Q: The target is a glycosyltransferase family 2 protein from Bacteroidaceae: MLQPKVSVIVPIFKVSQYIEKCAISLFEQTLDDIEYLFIDDCSPDNSVDVLQAILNKYPQRRDYTRIIRMNVNSGTSVVRALGIKEAKGEYIIHCDSDDWIDVDYFEKLYKEAIKENADIVIGDFIRESVNSTYTIETEVCNPPRLMLSEMCNRSFYCMLWNKLMRRSLLIDNAIILKPGINMWEDVLVCLQAFYFAKRIGKIEGSYYHYRVNPASYTVNSANECSYRQRKWCVMELEKFFADKEGDWSLLLNYWKMLAKLYLLLPASLNPYKWRNEFSEAAIDIDKMGAFSEKDKKKMKMAVRSPILCILYVMPDMVIFQARRIVKSIIRNDICQRFQ

The starting minibinder is: HSDDELSEEHLAELLKIFAKILKKNKPKIIKKIEKIIEIVKEFRKELNSGEIESEEEAFELRDEYFVILDEARDDFKDLMTEIFDEFIKIVEAM

Here is the predicted structure of the unmutated complex.
Amino acid sequence: MLQPKVSVIVPIFKVSQYIEKCAISLFEQTLDDIEYLFIDDCSPDNSVDVLQAILNKYPQRRDYTRIIRMNVNSGTSVVRALGIKEAKGEYIIHCDSDDWIDVDYFEKLYKEAIKENADIVIGDFIRESVNSTYTIETEVCNPPRLMLSEMCNRSFYCMLWNKLMRRSLLIDNAIILKPGINMWEDVLVCLQAFYFAKRIGKIEGSYYHYRVNPASYTVNSANECSYRQRKWCVMELEKFFADKEGDWSLLLNYWKMLAKLYLLLPASLNPYKWRNEFSEAAIDIDKMGAFSEKDKKKMKMAVRSPILCILYVMPDMVIFQARRIVKSIIRNDICQRFQ
Amino acid sequence: HSDDELSEEHLAELLKIFAKILKKNKPKIIKKIEKIIEIVKEFRKELNSGEIESEEEAFELRDEYFVILDEARDDFKDLMTEIFDEFIKIVEAM
């Protein structure tokens, strides 16, 4: 039996409303030699039943599709690690089950991977929200370790679903995924992968469609449980880089600053905690071009005096509350009328 | 001179100076907050005017008012910047 060109890992949990569109986009790919690994993380709804109904309409994909059902909800790191372990394809990619892809997405990624002999191929993505859509483009550079050094200078997105990765890159280098790190598990994989990779490719004109979930975005980033997972991710990355040649302290300090940034946002403002967590990272604030000068000023204020930082951000706090009230007015006065 | 090594007496003096500047500017700060409150009241009034016929139109009105609120936030931030600049100027003269 021939080795698949691409294995796609698709975590499933509470996606019955969305998985039909995702599955159709996956099974209608123009690339033929795809292995599909759907991993049900003990979903409580009928997501798997919806998926099975769609799969029955694509008999040509059935022999290369596995639906692996877990006995307990184990989190995205365990699910992704199982998918990587089970994958047989030359290359691996992830797809979230509430998203969808263009029909030639895997074909373009795979062709670029072969053309460039790339360990990693990156695609652009479209951010899909109720009111707007727009394309997010990623610049790449070779060797991939230069992307690590550039992360502090400009924003970089570590999502796994726009990155086709050679299977042997992940397996032969024993890329770490940690049970319980379900926030930034993609950061953990990406930084290790970019360290070992020799060649990165880029595609144009075919897109991953990322569905914006307002509840997930707001709630997950602003709570203590999410911070503990981001902190743990950075500590694992510290451990990974500890025996690597070169100075990785700026990269690590940048991710430390990102991990605690929520403590300087209106929803979760606590500059006393911000100052005390990862306090060593503050030495590099001026080297972090990816942060705006406004954000750097706020960070420096928080280092000097948390009280002054609170007073400095008071207008942002007032507007945050005003925006919450506006949203509540719509919910109370209007949305029940037009449901 | 490290901010982490400021004495308690020095910090207390700086906070006392800043509190005086805030007290001087209290009427202006309250006025900025009142402006924001009035914007939210005008939003509710317009939302319930009878001219909004769908959830989509309500969200469009919300987005218009978010722009107005952002302008009011920026105006408020200008005031706070003036207050901090006054504070910094006094501290540097010490």
């Amino acid at each position: 039996m021939l080795q698949p060109k691409v294995s796609v890992i698709v975590p499933i949990f509470k996606v019955s409303q969305y998985i039909e569109k995702c599955a159709i986009s996956l099974f209608e790919q123009t690339l033929d030699d795809i292995e599909y690994l759907f991993i049900d993380d003990c979903s409580p709804d009928n997501s798997v039943d919806v998926l099975q109904a769609i799969l029955n309409k694509y008999p040509q994909r059935r022999d290369y599709t596995r639906i692996i059902r877990m006995n307990v909800n184990s989190g995205t790191s365990v699910v992704r690690a199982l998918g990587i372990k089970e994958a047989k394809g030359e290359y691996i990619i992830h797809c979230d089950s509430d998203d969808w892809i263009d029909v030639d997405y895997f074909e373009k990624l795979y062709k670029e991977a072969i053309k460039e002999n790339a360990d990693i191929v990156i695609g652009d993505f479209i951010r899909e929200s109720v009111n707007s859509t727009y394309t997010i483009e990623t610049e790449v550079c070779n060797p991939p370790r230069l992307m690590l050094s550039e992360m502090c200078n400009r924003s970089f997105y570590c999502m796994l679903w726009n990155k086709l990765m050679r299977r042997s890159l992940l397996i032969d280098n024993a890329i770490i995924l940690k049970p319980g790190i379900n926030m930034w598990e993609d950061v953990l994989v990406c930084l290790q992968a970019f360290y070992f990779a020799k060649r990165i490719g880029k595609i144009e004109g075919s897109y991953y469609h990322y569905r914006v979930n307002p509840a997930s975005y707001t709630v997950n980033s602003a709570n203590e449980c999410s911070y503990r997972q981001r902190k743990w991710c950075v500590m694992e990355l510290e451990k990974f880089f500890a025996d690597k040649e070169g100075d990785w302290s700026l990269l690590l300090n940048y991710w430390k600053m990102l991990a605690k940034l929520y403590l300087l946002l209106p929803a979760s403002l606590n500059p006393y905690k911000w100052r005390n967590e990862f306090s060593e990272a503050a030495i590099d604030i001026d080297k972090m071009g990816a942060f705006s000068e406004k954000d750097k000023k706020k960070m420096k204020m928080a280092v000097r005096s948390p009280i002054l930082c609170i007073l400095y951000v008071m207008p942002d706090m007032v507007i945050f509350q005003a925006r919450r009230i506006v949203k509540s007015i719509i919910r109370n006065d209007i949305c029940q009328r037009f449901q | 001179h490290s901010d982490d090594e400021l004495s308690e007496e020095h910090l207390a003096e700086l906070l006392k100076i800043f509190a005086k500047i805030l007290k001087k500017n209290k009427p202006k700060i309250i006025k900025k907050i009142e402006k924001i409150i009035e914007i939210v009241k005008e939003f509710r009034k317009e939302l319930n005017s009878g001219e909004i016929e769908s959830e989509e139109e309500a969200f469009e009105l919300r987005d218009e008012y978010f722009v107005i609120l952002d302008e009011a936030r920026d105006d408020f931030k200008d005031l706070m910047t003036e207050i901090f600049d006054e504070f910094i100027k006094i501290v540097e003269a010490m």

How does it sit?

A: Its two helices lie along the target's helical C-terminal region. Binder F43, F66, F76 and F84 cover a largely hydrophobic strip from target L308 to I330, flanked by salt bridges. Residues numbered above 94 are always the target's. All structures and outcomes here are computed, without experimental confirmation.

Q: What comes of L to D at position 6, L to Y at 47, D to E at 63 and T to E at 81?

A: The modelled interface improves, and this mutant becomes the baseline. Y47 keeps leucine's contacts with I329 and I330 and hydrogen-bonds to D333, which loses its links to R44 and N48. Where threonine had no steady partner, E81 reaches K297 and Y312. Either gain could contribute.

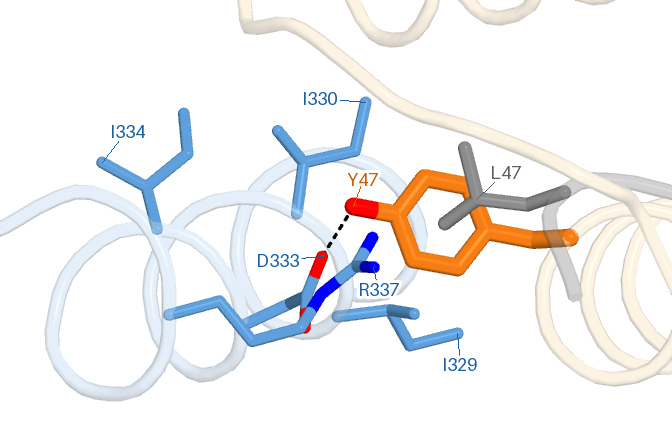
L to Y at position 47 (old gray, new orange), with target I329, I330 and D333 in blue. Throughout, dashed lines are the polar contacts of just the one model drawn; the discussion ignores those that don't recur across predictions.

Q: And F to Y at position 59, R to Y at 62, L to V at 69 and D to E at 85?

A: They are predicted to impair binding severely. Both tyrosines reach Y217 and E85 pairs with K297, but the binder shifts. The shorter V69 loses leucine's packing against I319 and A322, and F66 leaves V326 and K327, perhaps outweighing the gains.

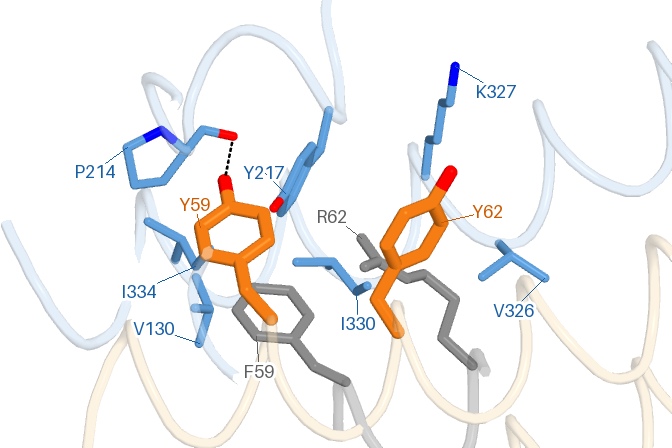
F to Y at position 59 and R to Y at 62, near target P214, Y217 and I330.

Q: How about L to A at position 11, L to V at 14, F to D at 66 and R to Y at 73?

A: Binding is less likely, by the model. A11 and V14 meet I307 and Y73 meets R323 in a shifted pose, but D66 loses phenylalanine's contacts with R323, V326 and K327. Aspartate probably cannot replace that broad nonpolar surface.

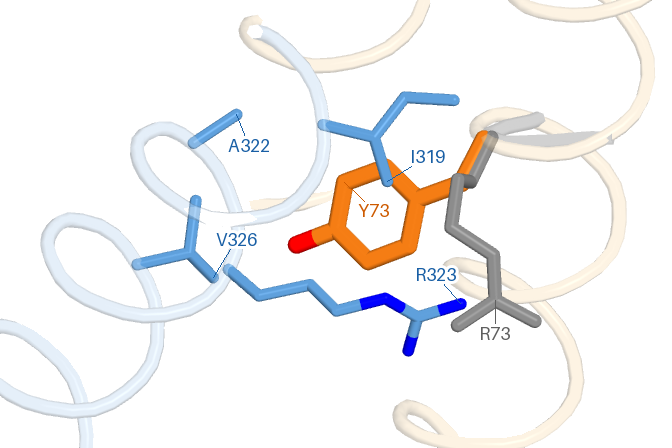
R to Y at position 73 near target I319 and R323, with the old binder overlaid on the new pose.

Q: What about E to D at position 42, F to Y at 76, F to W at 84 and E to D at 92?

A: These mutations are predicted to be advantageous, and join the baseline. W84 meets the same M301, L308, L311 and Y312 as phenylalanine, possibly filling the patch better. D92 gains a salt bridge to R304, Y76 keeps P315 and V318 but loses M314, and D42 has no steady target partner.

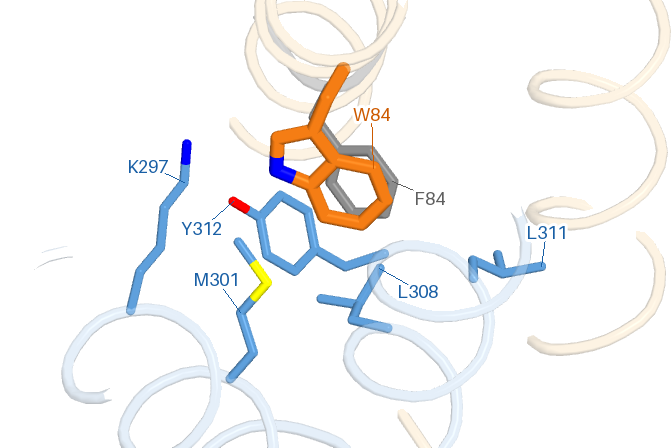
F to W at position 84, among target M301, L308, L311 and Y312.

Q: And I to L at position 52, E to G at 55, E to F at 63 and F to L at 66?

A: The modelled interface deteriorates sharply. Position 52 loses its backbone hydrogen bond to R337, G55 only grazes I334 and F338, and L66 gives up R323, while F63 still meets N131. Glycine may also loosen the helix.

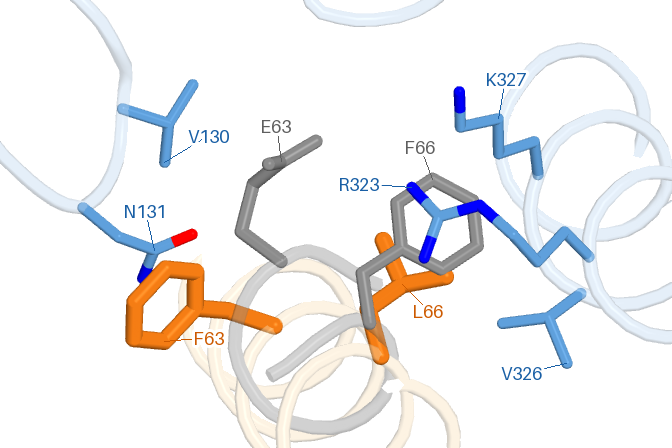
F to L at position 66 and E to F at 63, near target N131, R323 and V326.

Q: What follows from E to F at position 5, L to F at 15, F to Y at 59 and Y to F at 76?

A: The set is predicted to be damaging. F5 trades a salt bridge with R304 for packing, and Y59 loses V130, A215 and I330. Both mutants carrying Y59 fare worse, suggesting its hydroxyl fits poorly, though neither isolates it.

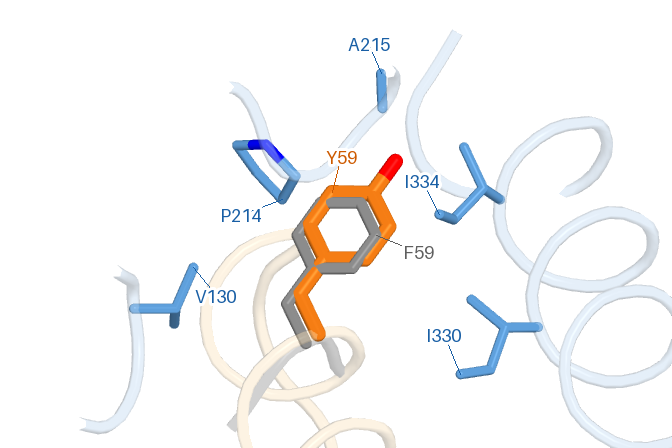
F to Y at position 59, beside target V130, P214 and I334.

Q: And F to E at position 18, S to A at 54, R to F at 62 and Y to R at 76?

A: By the model, this mutant is far less likely to bind. It has no reliable placement, so contacts cannot explain why. Putting charges where F18 and Y76 met nonpolar L311, P315 and V318 is a plausible cause.

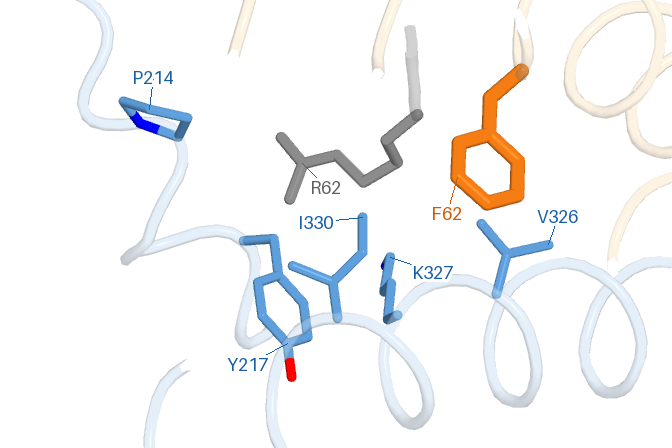
R to F at position 62, overlaid on the baseline pose near target P214, V326 and I330.

Q: How do L to A at position 11, F to Y at 18, R to L at 62 and F to D at 66 fare?

A: They are predicted to be very damaging. The binder moves, A11 loses I307, and L62 cannot make arginine's hydrogen bond to the P214 backbone. D66 forms a salt bridge with R323, apparently too little to offset the lost aromatic packing and other changes.

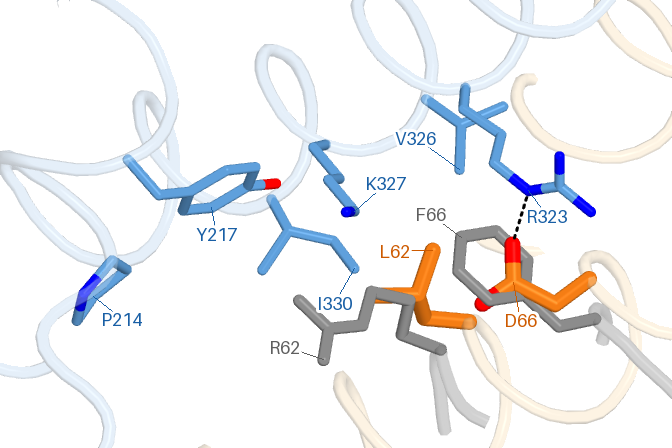
R to L at position 62 and F to D at 66, near target P214, R323 and V326.

Q: What of E to S at position 55, E to Q at 56, E to W at 64 and E to G at 81?

A: The modelled interface deteriorates. G81 forfeits the salt bridge to K297 and hydrogen bond to Y312, while S55 loses I334. Positions 56 and 64 hardly engage the target, so they probably matter less.

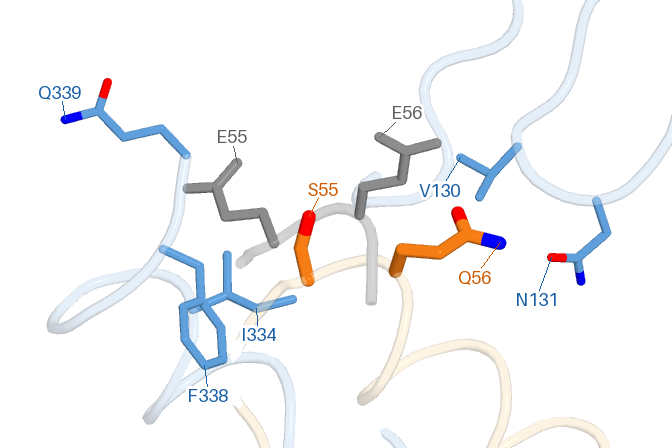
E to S at position 55 and E to Q at 56, near target V130, I334 and F338.

Q: And F to L at position 18, R to Y at 44, E to W at 60 and F to M at 87?

A: Together they are predicted to impair binding. Y44 retains I329, but the pose changes: L18 only brushes L311, M87 loses L308, and W60 leaves V130. The two phenylalanines may cover those target leucines better.

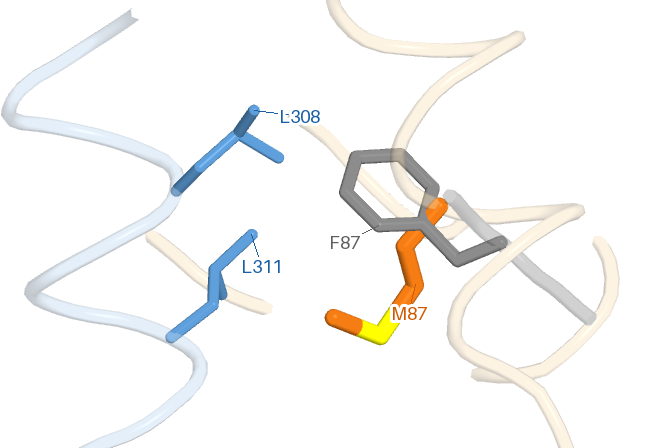
F to M at position 87, beside target L308 and L311.

Q: What happens with Y to L at position 47, E to D at 63, R to K at 73 and W to F at 84?

A: The model makes binding less likely. L47 loses the hydrogen bond to D333, although R44 and N48 regain that partner. F84 exchanges L308 for K297, and K73 keeps I319. This fits a preference for the larger Y47 and W84, without separating them.

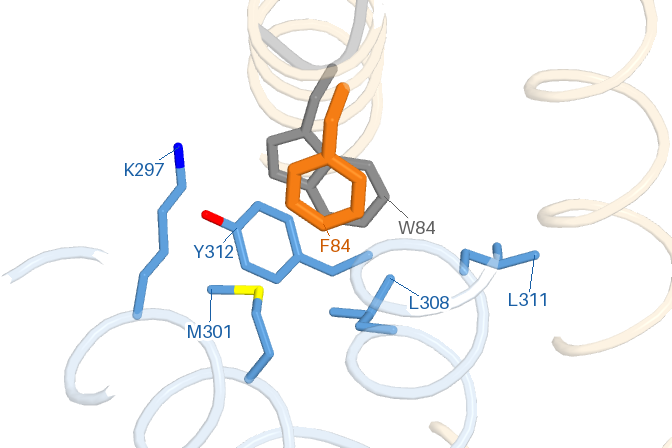
W to F at position 84, among target K297, L308 and Y312.

Q: And D to S at position 6, R to K at 62, R to W at 73 and W to Y at 84?

A: This combination is predicted to be damaging. S6 loses a salt bridge to R275, and K62 drops the P214 hydrogen bond and approaches the similarly charged R331. Y84 bonds to the L308 backbone and W73 gains packing, but the binder shifts and I36 leaves V318 and I319.

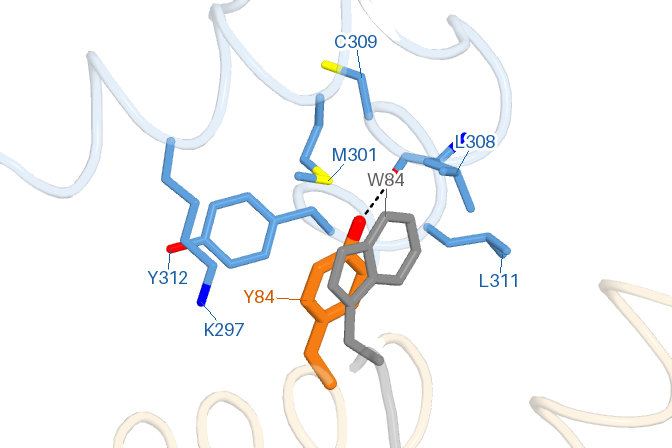
W to Y at position 84, among target M301, L308 and L311.

Q: How about S to N at position 54, E to D at 55, R to Y at 62 and L to F at 69?

A: Here the modelled interface deteriorates. F69 adds I319 and R323, but the shorter D55 scarcely reaches I334 and F338. Y62 keeps V326 and I330 without bonding to P214, suggesting that packing alone does not replace arginine.

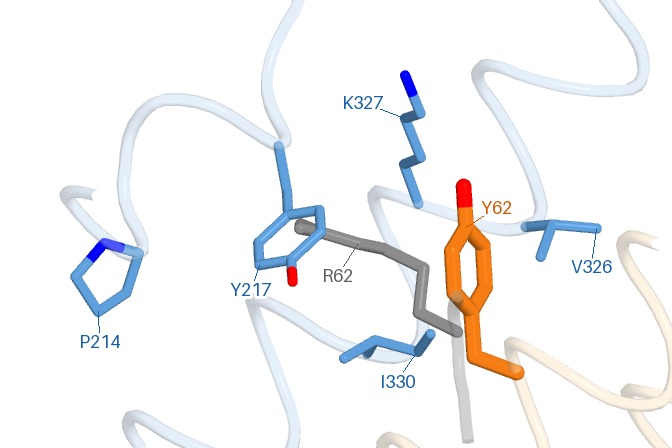
R to Y at position 62, near target P214, V326 and I330.

Q: And R to L at position 62, E to S at 63, Y to H at 76 and W to F at 84?

A: Binding becomes much less likely, by the model. In an altered pose, L62 loses P214, S63 leaves N131, and F84 slides off L311 and Y312. H76 bonds to the L311 backbone but abandons V318. Several anchors seem to weaken together.

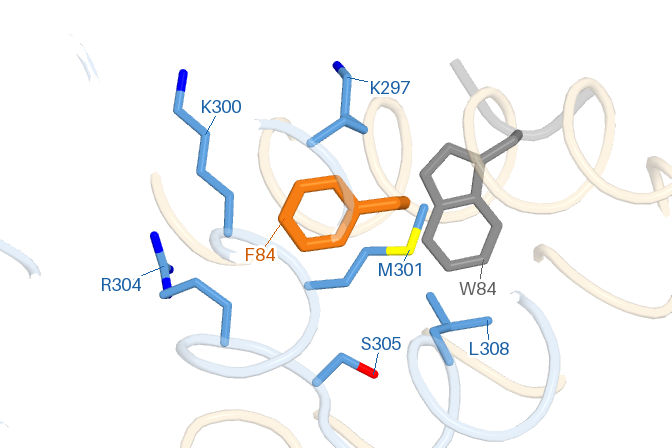
W to F at position 84 near target K297, M301 and L308, with the old binder overlaid on the new pose.

Q: Which design is best overall?

A: The fourth mutant, which also carries the first mutant's changes, is predicted to improve binding greatly over the start, with a confidently modelled interface: HSDDEDSEEHLAELLKIFAKILKKNKPKIIKKIEKIIEIVKDFRKEYNSGEIESEEEAFELREEYFVILDEARDDYKDLMEEIWDEFIKIVDAM

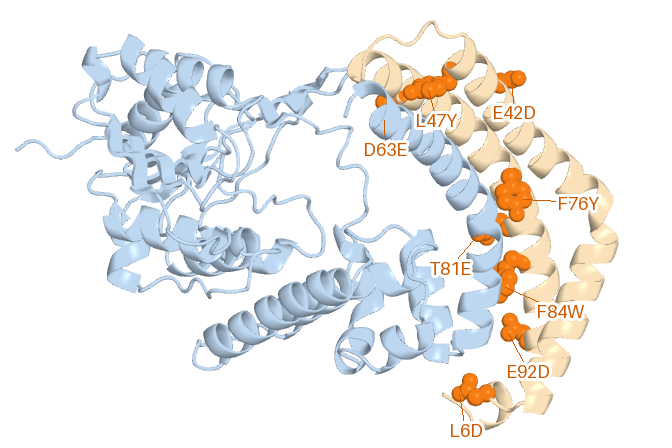
The final complex, with the target pale blue, the binder pale orange and side chains changed from the start as orange spheres.

Q: What does this target want from a binder?

A: The predictions favor large nonpolar side chains along its helical strip: F18, W84 and F87 around L308 and L311, an aromatic at 76 against P315 and V318, and F43, F59 and F66 along V326 to I334. They also favor polar groups that reach partners alongside: Y47 to D333, R62 to the P214 backbone, E81 to K297 and Y312, and D92 to R304. They disfavor charges at 18, 66 and 76, shorter side chains at 55, tyrosine at 59 and the replacements tried for R62. Because the mutations come in groups, each preference remains an inference.